Minibinder design against a HIT family protein from Bacteroidia

The chemical problem at this site was to cover a nonpolar patch of proline, isoleucine and phenylalanine side chains while accommodating the lysines and acidic residues around it. The target was a HIT family protein from Bacteroidia, and the starting binder was a helical miniprotein of 67 residues. All structures and binding effects described here were inferred by computation, and none was observed experimentally.

Target sequence: MNHDCPFCSPLIEDHVFMETTEMLAVYNISPILPGHSMVIPRRHVESVNDLSENELDQLFRFARIVTKQLITFFKAEGFDWSLQESEAAGQSISHVHLHIIPRKAGDLEQPGDWHSRLQESKKELIDNPLRRKLSKKEISEIVSSLKTFIA

Starting binder: QKSLEELFEKLKEAKNDPEAREEFIELLEEIEKDPNRFWQLLVYVQKENSELYAFLIKLIFEIFASR

The binder met the target mainly through its third and fourth helices. Each mutant was made from, and compared with, the baseline, meaning the best design up to that point. All changes were in the binder, and target residues are identified as such.

Mutant 1. The change p.Glu51Ser, in helix 4, replaced a residue whose backbone hydrogen-bonded to target Glu138. The mutant scored level with the baseline and was not kept. Serine made the same bond, which probably did not depend on the side chain.

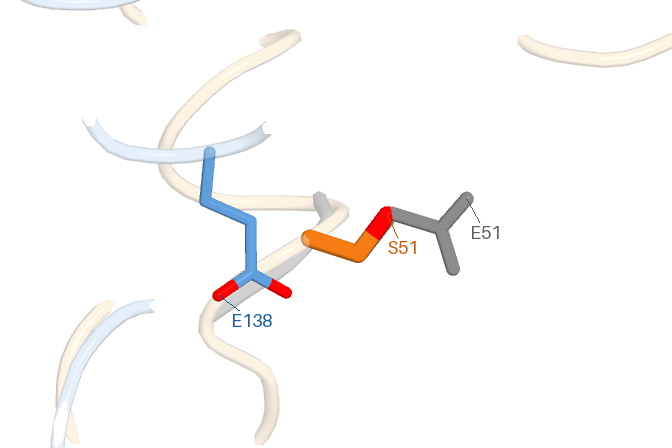
The p.Glu51Ser change beside target Glu138, with the old side chain gray, the new one orange and target residues blue. Throughout, dashed lines are the polar contacts of just the one model drawn; the text goes by what most predictions agree on, which may be fewer bonds.

Mutant 2. Two helix 4 changes were combined, p.Tyr53Phe and p.Ile57Val. Tyr53 had hydrogen-bonded to target Tyr27 and touched target Ile142, while Ile57 had lain against target Phe73, Phe74 and Ile142. Predicted to bind more tightly, this mutant became the baseline. Phe53 gave up the hydrogen bond and contacted target Pro34 and Ile142, and Val57 lost only target Phe74. A wholly nonpolar ring may have suited these neighbors better, but neither change was tested alone.

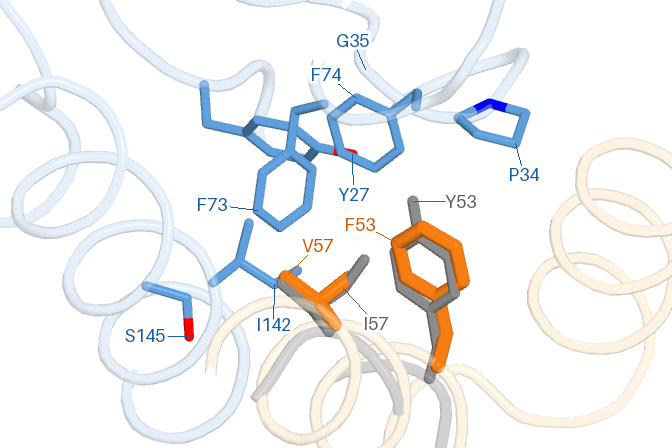
The p.Tyr53Phe and p.Ile57Val changes among target Tyr27, Pro34, Phe73, Phe74 and Ile142.

Mutant 3. In helix 4, p.Ala54Gly and p.Ile60Ala shortened residues that had touched target Glu138 and Ile142, and target Phe73, respectively. The pair was computed to be unfavorable. Gly54 only grazed the target, Ala60 made no lasting contact, and binder Phe64 also lost target Phe73. Reduced nonpolar contact or glycine's low helix propensity could have been responsible.

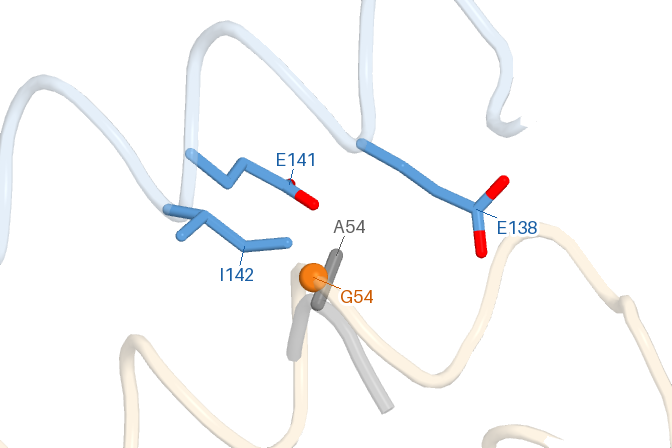
The p.Ala54Gly change near target Glu138, Glu141 and Ile142.

Mutant 4. The change p.Ile63Val trimmed a helix 4 residue that had no stable contact with the target. Predicted binding was essentially unchanged, and the baseline stayed. Valine also remained clear of the target, which probably explained the indifference.

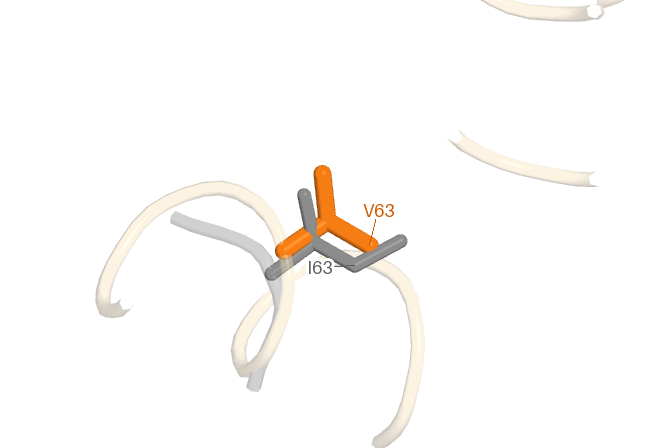
The p.Ile63Val change, with no target residue near enough to draw.

Mutant 5. Val43 in helix 3 had rested on target Pro34, and p.Val43Leu lengthened it. The change was computed to be neutral and was not kept. Leucine merely brushed target Leu33, Pro34 and Asp107, while binder Trp39 gained target Leu33 but lost target Phe74 and Arg103. Extra nonpolar bulk apparently brought no net benefit.

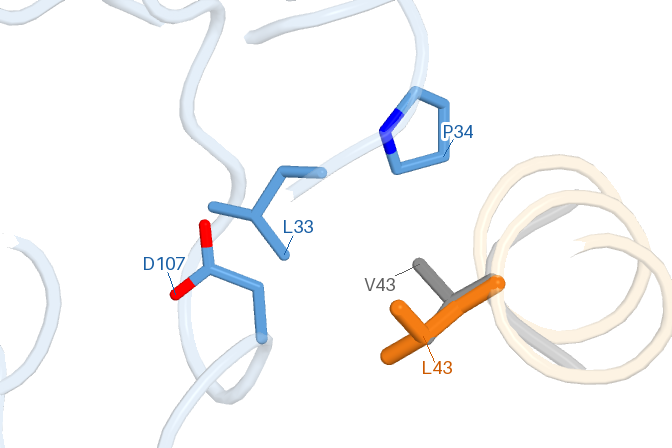
The p.Val43Leu change near target Leu33, Pro34 and Asp107.

Mutant 6. With p.Ser50Gly, helix 4 lost a serine that had hydrogen-bonded to target Glu138. The mutant scored below the baseline. Glycine made only glancing contact with target Leu134 and Glu138. The missing bond to the acidic residue was a likely cause, perhaps along with a more flexible backbone.

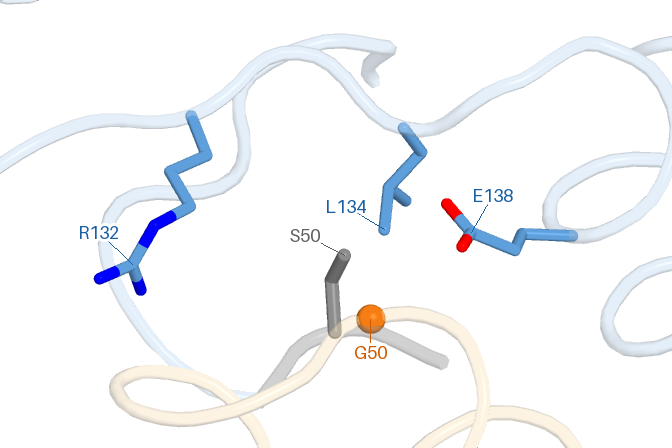
The p.Ser50Gly change near target Arg132, Leu134 and Glu138.

Mutant 7. This mutant paired p.Glu32Asp in helix 2 with p.Phe64Ala in helix 4. Glu32 had touched target Lys75, and Phe64 had touched target Phe73 and Phe149. It scored about the same as the baseline, which was retained. Asp32 formed a salt bridge with target Lys75, whereas Ala64 fell out of contact. Either the two effects cancelled or neither mattered much.

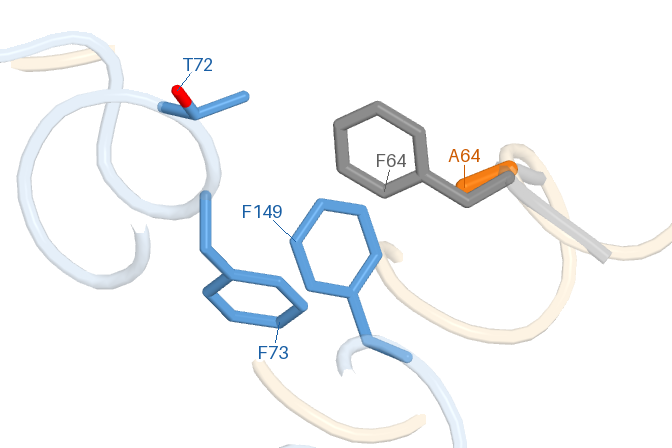
The p.Phe64Ala change near target Thr72, Phe73 and Phe149.

Mutant 8. The change p.Phe53Met replaced the ring that contacted target Pro34 and Ile142. Binding was predicted to be much weaker. Methionine reached only target Pro34, and binder Glu51 came close to the like-charged target Glu138. A flexible chain apparently spanned this nonpolar patch less well than a rigid ring.

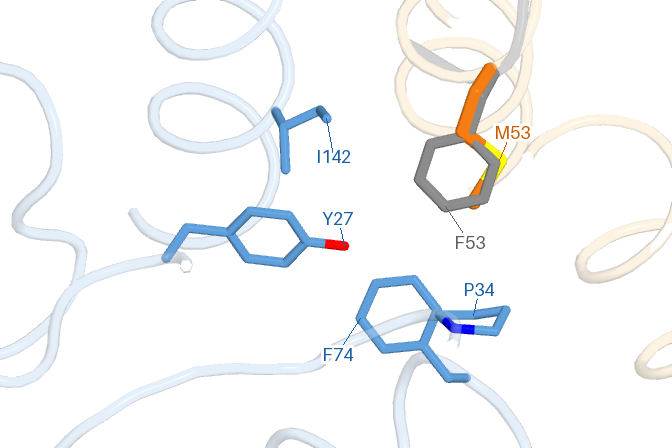
The p.Phe53Met change among target Tyr27, Pro34, Phe74 and Ile142.

Mutant 9. Ala54 had sat against target Glu138 and Ile142, and p.Ala54Arg made it long and positively charged. This mutant scored far below the baseline. Its placement on the target could not be modelled reliably, so no new contacts could be assigned. There may have been too little room for arginine, despite the acidic neighbor.

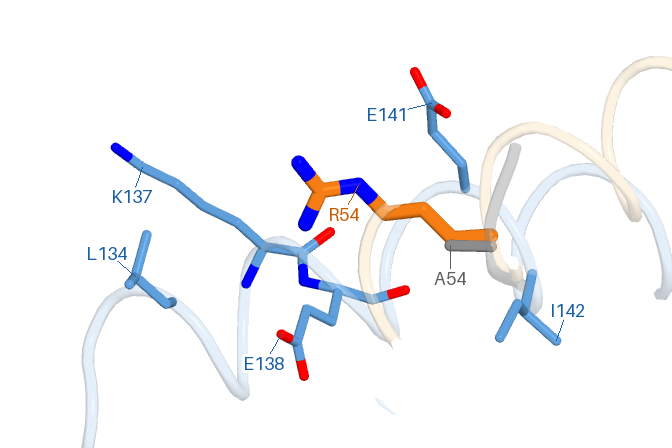
The p.Ala54Arg change near target Lys137, Glu138, Glu141 and Ile142.

Mutant 10. The changes p.Glu32Lys and p.Phe64Asn altered the residues touching target Lys75, and target Phe73 and Phe149, respectively. Together they were computed to be strongly unfavorable. Lys32 still lay against target Lys75, and Asn64 kept only target Phe149. Since losing the ring had been tolerated in mutant 7, the neighboring positive charges or a polar amide on a nonpolar surface were likelier causes.

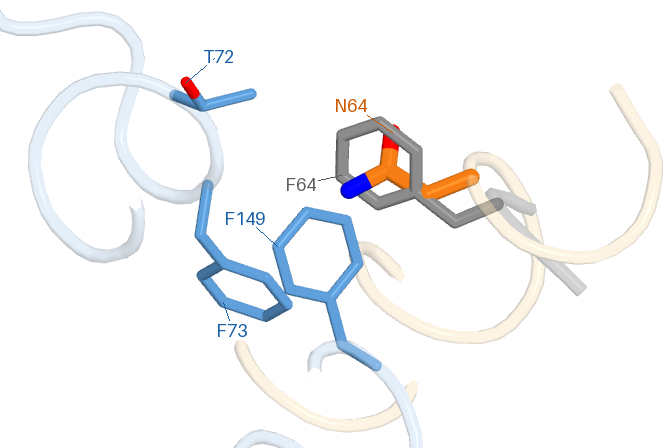
The p.Phe64Asn change near target Thr72, Phe73 and Phe149.

Mutant 11. Both Ser50 and the backbone of Glu51 had hydrogen-bonded to target Glu138, and p.Ser50Tyr and p.Glu51Leu replaced them together. The mutant was predicted to bind far more weakly. Leu51 kept the backbone bond, while Tyr50 lost its bond and spread over target Pro31, Arg132, Lys133 and Leu134. Mutants 1 and 6 pointed toward the loss of serine as a cause, although leucine could not be excluded.

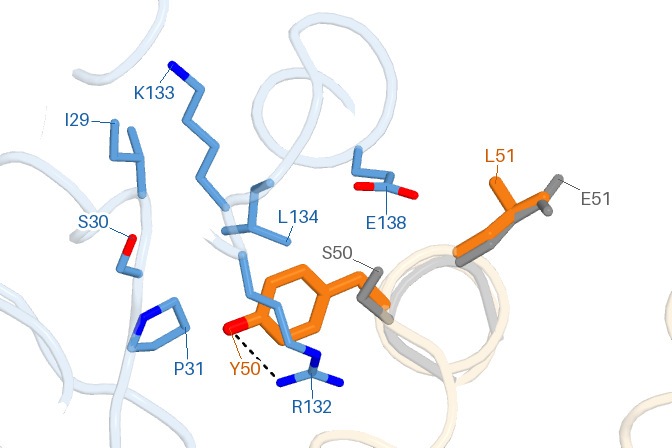
The p.Ser50Tyr and p.Glu51Leu changes near target Pro31, Arg132, Lys133, Leu134 and Glu138.

Mutant 12. In helix 3, p.Phe38Gln replaced a ring lying against target Phe74 and Lys75. The computed effect was unfavorable. Glutamine kept only target Lys75, binder Val57 lost target Ile142, and binder Ile60 and Phe64 lost target Phe73. The ring may therefore have helped to seat helix 4 as well.

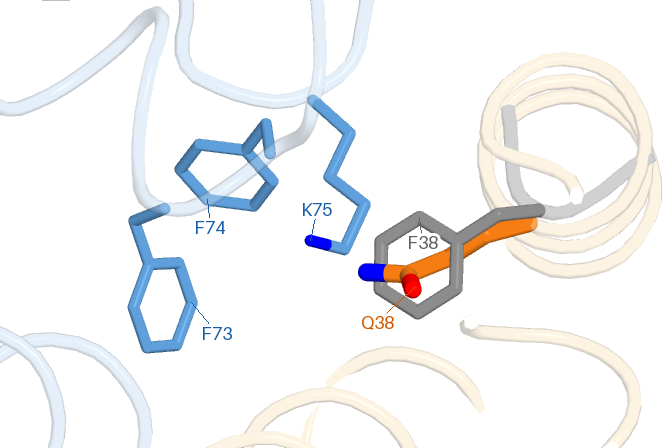
The p.Phe38Gln change near target Phe73, Phe74 and Lys75.

Mutant 13. Gln46 in helix 3 had hydrogen-bonded to the backbone of target Pro31 and touched target Leu33 and Pro34. With p.Gln46Glu, the design scored far below the baseline. Glutamate retained just a faint contact with target Pro31. A carboxylate cannot donate a hydrogen bond to a backbone carbonyl, and its charge was probably costly against this nonpolar loop.

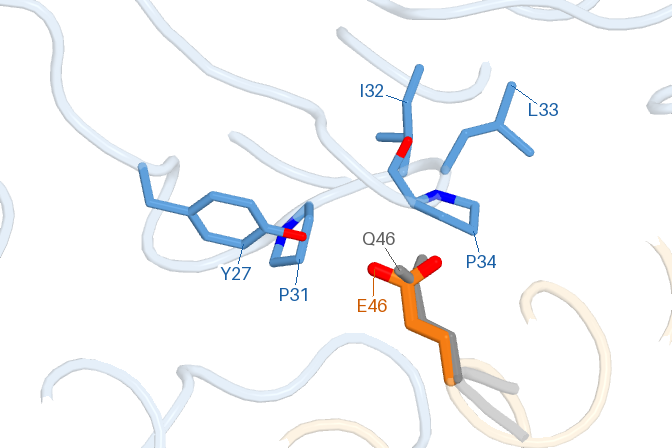
The p.Gln46Glu change beside target Pro31, Ile32, Leu33 and Pro34.

Mutant 14. The change p.Val43Gln put a longer, polar side chain where valine had touched target Pro34. It was computed to be favorable, and the mutant became the baseline. Glutamine contacted target Leu33, Pro34 and Asp107 and hydrogen-bonded to the backbone of the last. Because leucine had been neutral here, the benefit probably came from the amide and its reach.

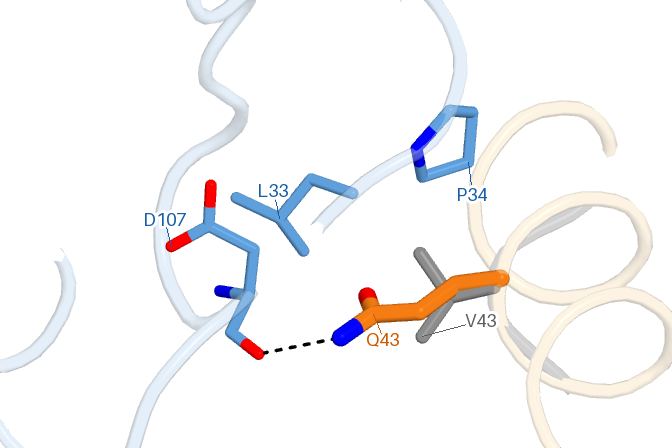
The p.Val43Gln change near target Leu33, Pro34 and Asp107.

Mutant 15. Here p.Glu32Arg accompanied p.Gln46Met. In this baseline, Glu32 had formed a salt bridge with target Lys75, and Gln46 had bonded to the backbone of target Pro31. Weaker binding was predicted. Arg32 hydrogen-bonded to the backbone of target Phe73 but brought positive charge near target Lys75. Met46 lay along target Pro31 through Pro34 without a hydrogen bond. Either the charge reversal or the missing amide could have accounted for the decline.

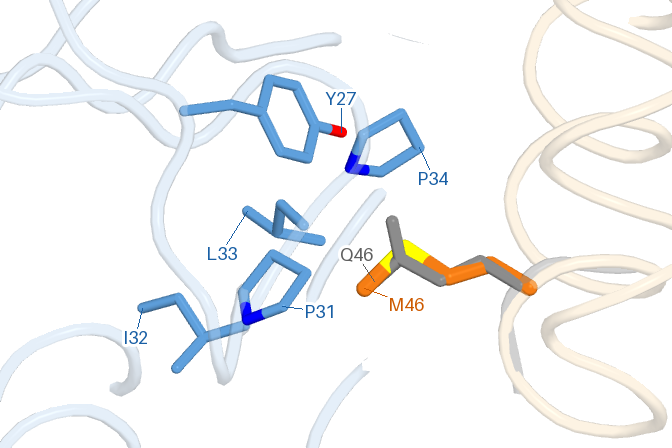
The p.Gln46Met change beside target Pro31, Ile32, Leu33 and Pro34.

Mutant 16. The change p.Phe64Tyr added a hydroxyl to the ring touching target Phe73 and Phe149. This mutant scored above the baseline and replaced it. Tyrosine kept both contacts and hydrogen-bonded to the backbone of target Phe73, probably gaining a polar anchor at no cost in aromatic packing.

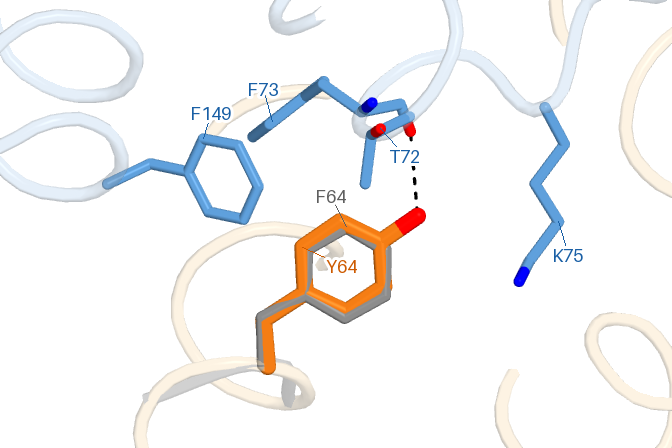
The p.Phe64Tyr change near target Thr72, Phe73, Lys75 and Phe149.

Mutant 17. With p.Ala54Met, a long nonpolar chain replaced the methyl group facing target Glu138 and Ile142. The change was computed to be very unfavorable. Methionine touched only target Glu138. Taken with the arginine mutant, this suggested that the helices approached too closely here for a large side chain.

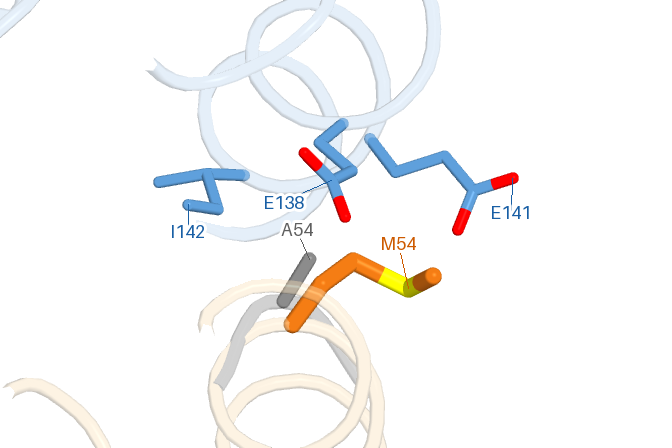
The p.Ala54Met change near target Glu138, Glu141 and Ile142.

Mutant 18. Ile60 had rested on target Phe73, and p.Ile60Gln made it polar. The mutant was predicted to bind much more weakly. Glutamine still touched target Phe73 and even bonded to its backbone, but binder Glu32 lost its salt bridge, binder Phe38 lost target Phe74, and binder Trp39 lost target Arg103. The new bond apparently failed to compensate for a poorer fit nearby.

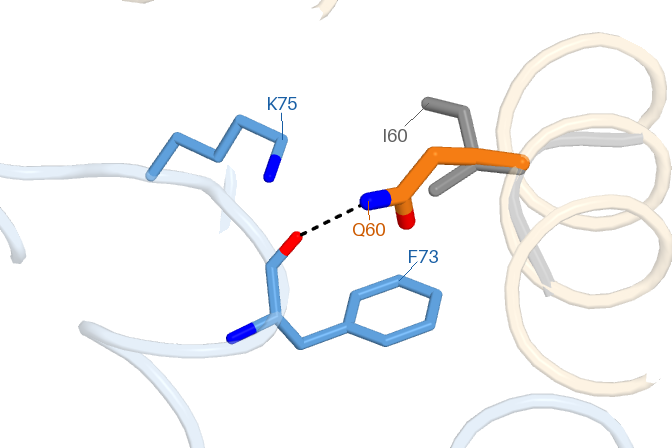
The p.Ile60Gln change near target Phe73 and Lys75.

The best design was mutant 16, which carried p.Val43Gln, p.Tyr53Phe, p.Ile57Val and p.Phe64Tyr. It scored far above the starting binder, and its interface was modelled with confidence.

Final binder: QKSLEELFEKLKEAKNDPEAREEFIELLEEIEKDPNRFWQLLQYVQKENSELFAFLVKLIFEIYASR

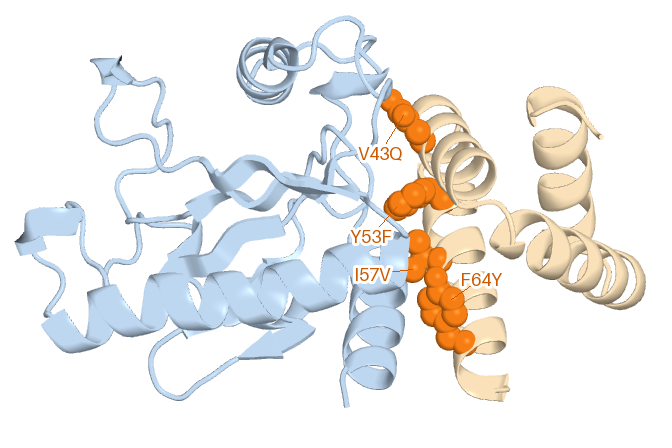
The final complex, with the target pale blue, the binder pale orange and the changed side chains as orange spheres.

The predictions favored a nonpolar center, with binder Phe38 against target Phe74, Phe53 across target Pro34 and Ile142, Val57 and Ile60 on target Phe73, and a small alanine at position 54. Binder Trp39, Leu42 and Phe61 also lay in the interface but were never varied. Around this center, the predictions favored neutral hydrogen-bonding side chains: Gln43, Gln46 and Tyr64 for the target backbone, and Ser50 for target Glu138. An acidic residue at position 32 appeared to suit target Lys75, although it was never varied alone. Positions 51 and 63 tolerated serine and valine, respectively.

The predictions disfavored long side chains at position 54, methionine at 53, glutamine at 38 or 60, glutamate at 46 and glycine at 50, and less certainly a positive charge at 32. Added hydrogen bonds appeared to help when the surrounding nonpolar contacts were preserved.